# Designing a minibinder against a NusG-like protein from Ruminococcus

The surface this minibinder covers is a pair of β-strands, with their adjoining loops and short helices, on a NusG-like N-terminal domain-containing protein from Ruminococcus. None of these binders has been made or assayed, and both structures and outcomes are computed.

Target: MMYVIQTKAGCELSAGDLLKRKGFNIKVPEKLMYIRRGGMWKLEKHLIFTRYIFLDIDDVKPEAYYRIKNSDGVINFIGGGNPQLMHEHEIGYINWLWNNGKPIEPSRIRVTIDNDIMILSGILKKFATEINVRQRRAKIKIPICGVYKNVTLPIEII

Starting binder: NLLDESLPRVVIVYLIGGDVTVQVVRIINIHDPSDVRIFLVVRHGAEVLSRTELDPNNIDPEEALQILKDAAADYGVSEDDLREIVEEEFN

The binder's first strand pairs with the target, Val11 and Val13 hydrogen-bonding to the backbone of target Ile131 and Thr129. Its other strands cover target Asp114 to Met118. Each mutant is compared with the baseline, the best design so far.

## The paired strand and its neighbours

Carrying histidine in place of Pro8, aspartate in place of Leu15 and phenylalanine in place of Gln23, the binder is predicted to attach far less firmly. The original residues meet target Asn115, Lys125 and Ile117, respectively. The mutant has no reliable pose, but phenylalanine cannot supply glutamine's hydrogen bond to the Ile117 backbone.

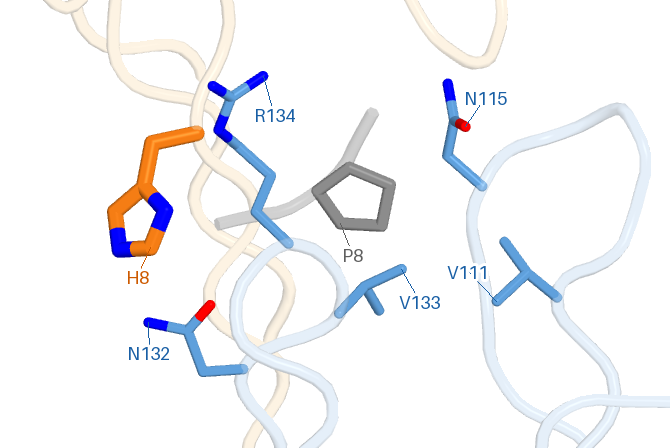
Histidine (orange) in place of Pro8 (gray), overlaid on the baseline pose near target Asn115 and Arg134 (blue). Here and below, any dashes link polar atoms that lie close in one sampled model; only those that persist from model to model count as bonds in the text.

Relative to the baseline, isoleucine in place of Val11, proline in place of Val25 and phenylalanine in place of Ala46 make a poorer predicted binder. The valines rest on target Ile117 and Asp116, while Ala46 grazes target Met118. Docking becomes uncertain, perhaps because proline lacks the backbone NH that a strand normally uses.

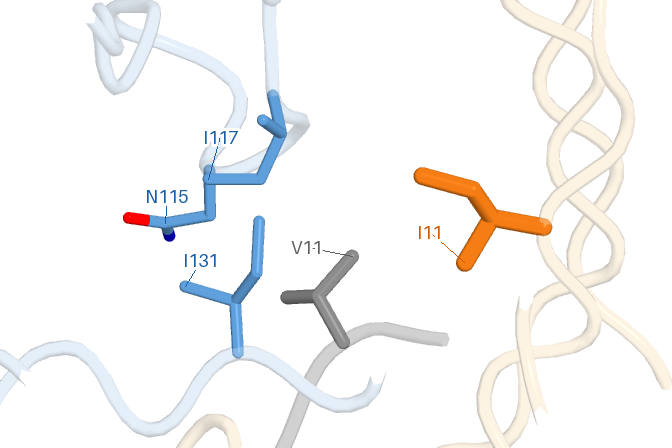
Isoleucine in place of Val11, overlaid on the baseline pose beside target Ile117 and Ile131.

With tyrosine in place of both Leu3 and Val41, predicted affinity decreases sharply. Leu3 only brushes target Arg136, but Val41, in the third strand, sits against target Asp116, where a ring may not fit. No dependable pose emerges to check that.

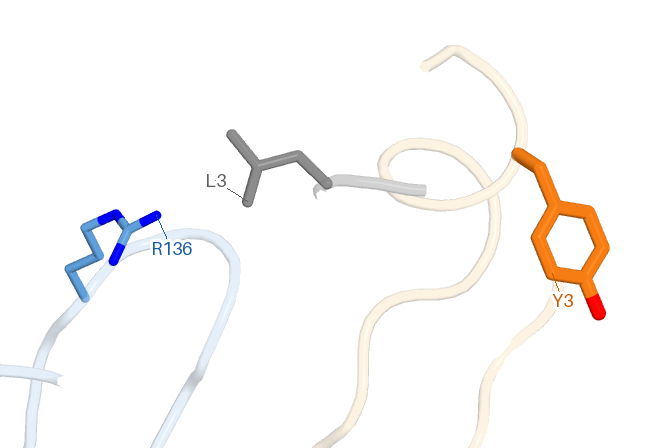
Tyrosine in place of Leu3, overlaid on the baseline pose near target Arg136.

The next mutant has threonine in place of Pro8, leucine in place of Val11 and asparagine in place of Gln23, and its modelled affinity falls steeply. Its placement is unresolved. Binder positions 11 and 23 both contact target Ile117, and the shorter asparagine may fail to reach that residue's backbone.

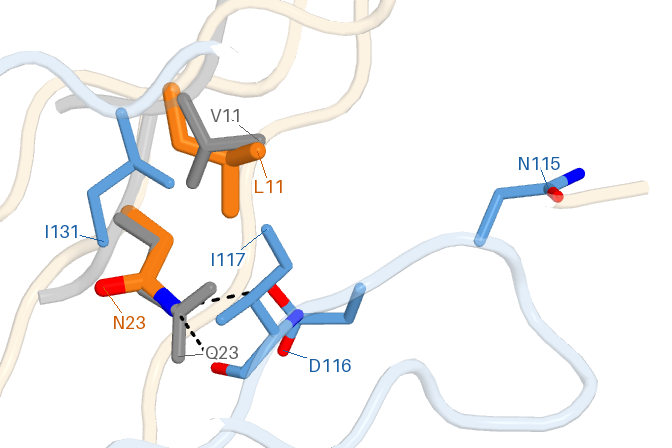
Leucine in place of Val11 and asparagine in place of Gln23, with target Ile117 and Ile131.

Introducing valine in place of Ile12, threonine in place of Val13 and tyrosine in place of Arg51 greatly lowers predicted affinity, leaving no convincing pose. The originals touch target Glu130, Ile117 and Asp114, respectively. Threonine brings a hydroxyl to a hydrophobic contact, and tyrosine removes a positive charge beside an aspartate; either could hurt.

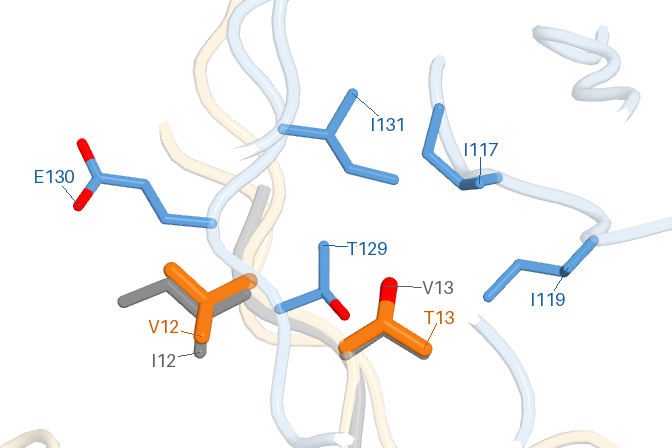
Threonine in place of Val13 and valine in place of Ile12, overlaid on the baseline pose by target Ile117, Thr129 and Glu130.

Carrying phenylalanine in place of Leu3 and glutamate in place of Val10, the binder is expected to hold far less firmly. Val10 lies against target Glu130, so charge repulsion is plausible, although the mutant's pose is too uncertain to show it.

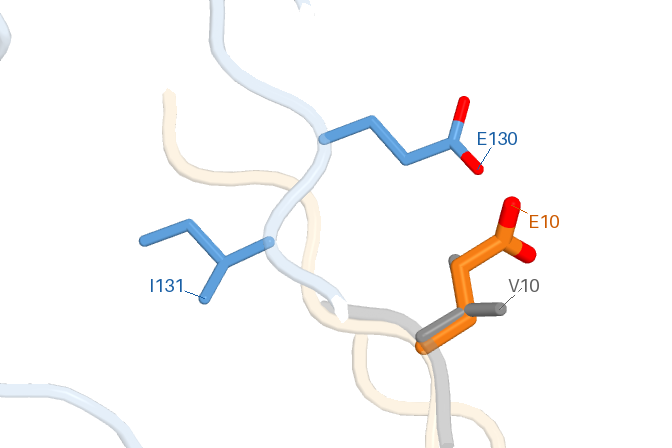
Glutamate in place of Val10, overlaid on the baseline pose beside target Glu130.

Against the baseline, tyrosine in place of Leu3, asparagine in place of Val41 and tryptophan in place of Ala46 make a much poorer predicted binder. Only Val41 has a substantial contact to lose, with target Asp116, and without a trustworthy pose the cause stays open.

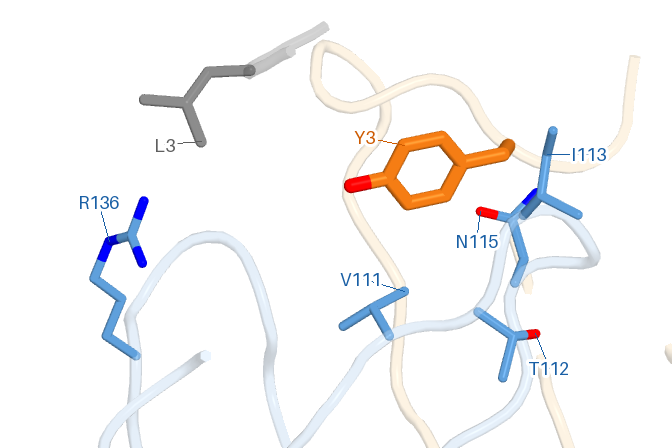
Tyrosine in place of Leu3, overlaid on the baseline pose near target Asn115 and Arg136.

As a result of leucine in place of Arg9, asparagine in place of Ile12 and glutamate in place of Ala46, predicted affinity increases greatly. Arg9 hardly reaches the target, whereas Leu9 nestles against target Asn115 and Val133 and forms a backbone hydrogen bond with Val133. Asn12 keeps the contact with target Glu130, and Glu46 now leans on target Met118.

Binder Ile27 and Arg43 lose their packing on target Asn115 and Asp116. The longer strand pairing may outweigh that, though no substitution is tested alone. All three enter the baseline.

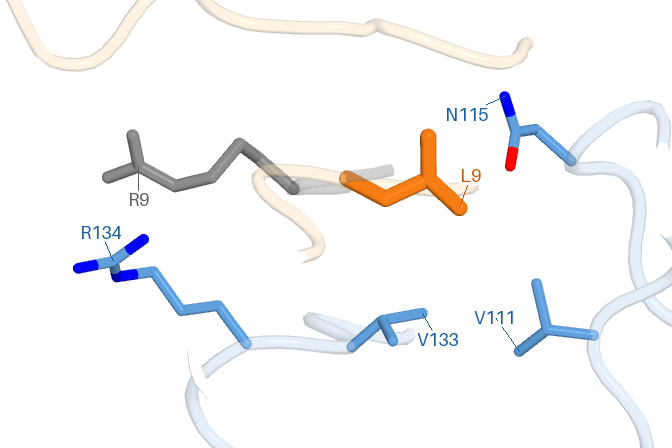
Leucine in place of Arg9, with target Asn115 and Val133.

## The loops and the patch around target Val133

With asparagine in place of Asp4, alanine in place of Gly45 and lysine in place of Glu46, modelled affinity holds roughly steady. Positions 4 and 45 lose only glancing contacts. Lys46 lies on target Met118 as glutamate does, suggesting that the side chain's carbon stretch matters more than its charge. The baseline stays.

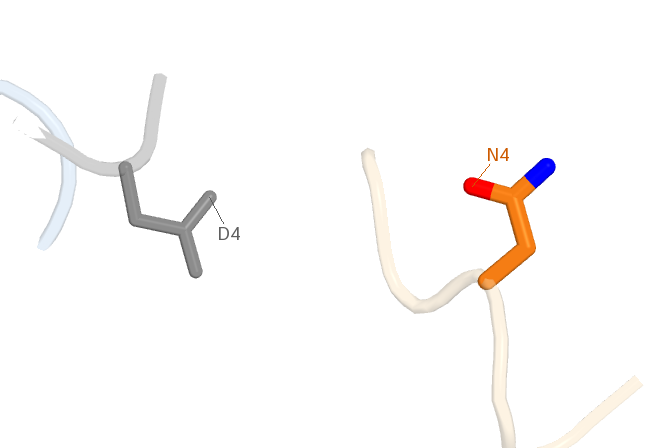
Asparagine in place of Asp4, with the baseline overlaid on the new pose and no target residue close enough to draw.

Introducing tyrosine in place of Leu9 and valine in place of Ile30 lowers predicted affinity sharply. Tyr9 keeps the backbone bond and packing with target Val133 but loses target Asn115, so the ring may fit less well than leucine. Val30 gives up a faint contact with target Arg134.

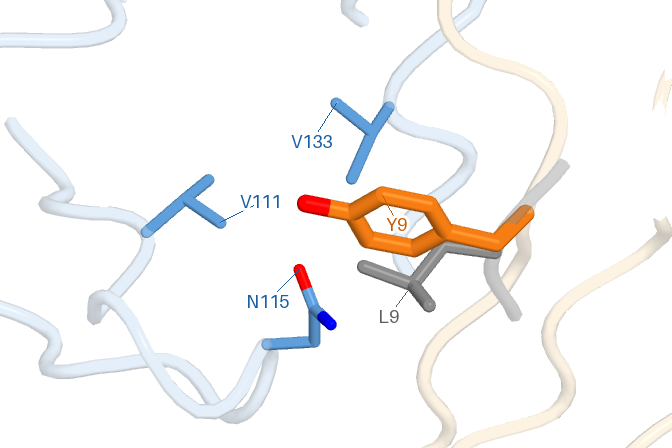
Tyrosine in place of Leu9, with target Asn115 and Val133.

Carrying glutamine in place of Asn1 and aspartate in place of Pro8, the binder is predicted to attach more firmly. The baseline's Pro8 only skims target Arg134, while Asp8 rests against it and forms a salt bridge. That is the likelier explanation, since Gln1 makes no lasting contact. Binder Leu15 slips off target Lys125, but both substitutions are kept.

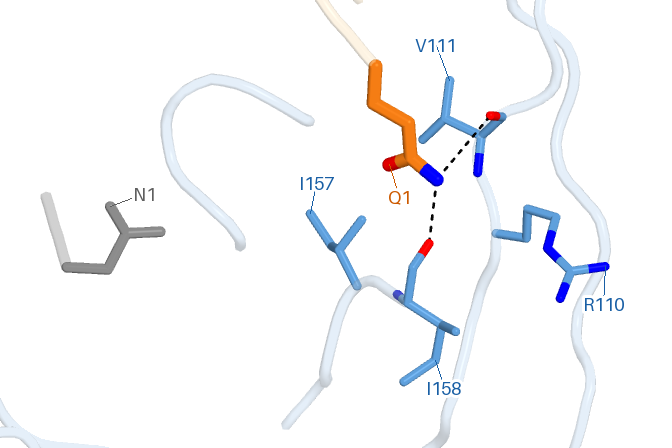
Glutamine in place of Asn1, with the baseline overlaid on the new pose near target Arg110 and Val111.

## The face over target Asp114 to Ile119

Relative to this baseline, isoleucine in place of Gln1, leucine in place of Val13 and serine in place of Val25 make a poorer predicted binder. Leu13 keeps its backbone bond and its contact with target Ile117, but trades packing on target Thr129 for Ile119. Little Ser25 largely abandons target Asn115 and Asp116. That loss may outweigh a new backbone hydrogen bond from Ile1 to Asn115 and a salt bridge from binder Arg51 to Asp116.

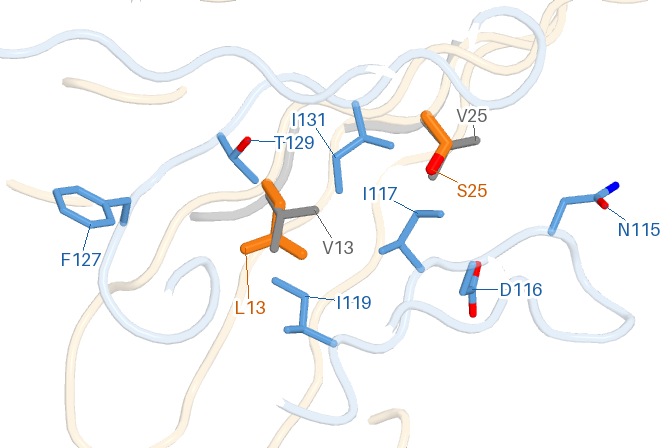
Leucine in place of Val13 and serine in place of Val25, with target Asn115, Asp116, Ile117 and Ile119.

As a result of lysine in place of Val25, glutamate in place of Ile30 and leucine in place of Arg43, computed affinity decreases greatly. Lys25 and Glu30 form salt bridges with target Asp116 and Arg134, and binder Arg51 gains bridges too. However, Leu43 keeps only target Met118, losing arginine's bridge to Asp116. Binder Val41 also leaves Asp116, and Arg51 loses its hydrogen bond to the target Asp114 backbone. Exposed charge pairs may be poor compensation for the original fit.

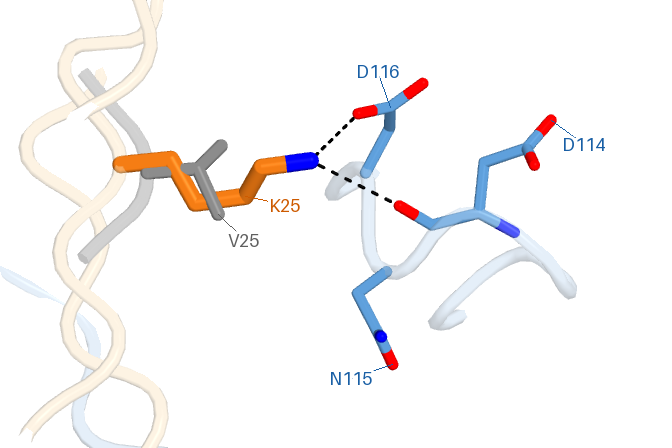
Lysine in place of Val25, with target Asp114, Asn115 and Asp116.

With leucine in place of Val13, methionine in place of Glu46 and serine in place of Arg51, predicted affinity falls steeply. Leu13 again shifts toward target Ile119, and Met46 preserves the contact with target Met118. The clearest loss is at Ser51, too short to reproduce arginine's packing and hydrogen bond with target Asp114.

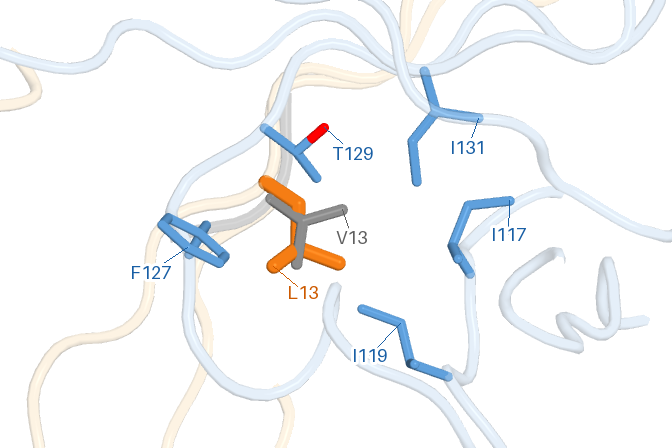
Leucine in place of Val13, with target Ile117, Ile119 and Thr129.

## The ends of the paired strand

Introducing isoleucine in place of Val10, proline in place of Leu15 and arginine in place of Ile30 raises predicted affinity. Ile10 stays on target Glu130. Leu15 touches target Lys126 and Phe127, whereas Pro15 touches Lys125 and Phe127, and binder Tyr14 settles onto target Ala128. Proline's rigidity may suit this end of the strand.

Arg30 lies against target Arg134 despite their like charges, while binder Asp8 and Val13 lose packing on target Arg134 and Thr129. The contacts therefore only partly explain the gain. All three substitutions are kept.

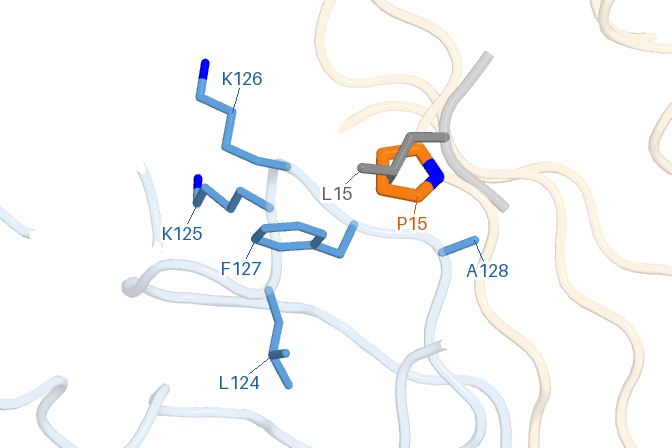
Proline in place of Leu15, with target Lys125, Lys126, Phe127 and Ala128.

## What the target wants

That mutant is the best overall, with a confidently modelled interface and far stronger predicted binding than the start.

Final binder: QLLDESLDLIVNVYPIGGDVTVQVVRIINRHDPSDVRIFLVVRHGEEVLSRTELDPNNIDPEEALQILKDAAADYGVSEDDLREIVEEEFN

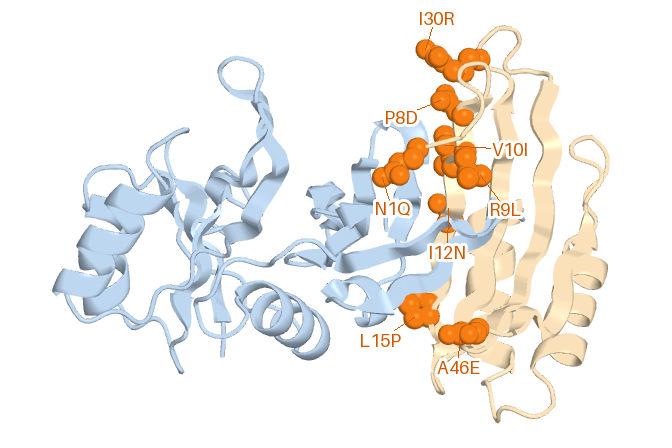
The final complex, with the target pale blue, the binder pale orange and side chains that differ from the start as orange spheres.

The predictions favor a binder strand paired through positions 9, 11 and 13 with target Val133, Ile131 and Thr129. They favor leucine at 9 and valines at 11 and 13 over target Ile117, with aspartate at 8 facing target Arg134 and proline at 15 against target Phe127. Uncharged side chains at 10 and 12 suit target Glu130.

On the neighbouring strands, they favor keeping binder Gln23 for the target Ile117 backbone, Val25 and Val41 against target Asp116, and Arg43 and Arg51 for target Asp116 and Asp114. Binder position 46 appears to accept a long side chain of either charge over target Met118.

Because the substitutions come in groups, these preferences are inferences. With that caveat, the predictions argue against aromatic rings at binder positions 9, 23 and 41, an acid at 10, proline at 25, shortening the interface arginines, and trading established contacts for extra salt bridges.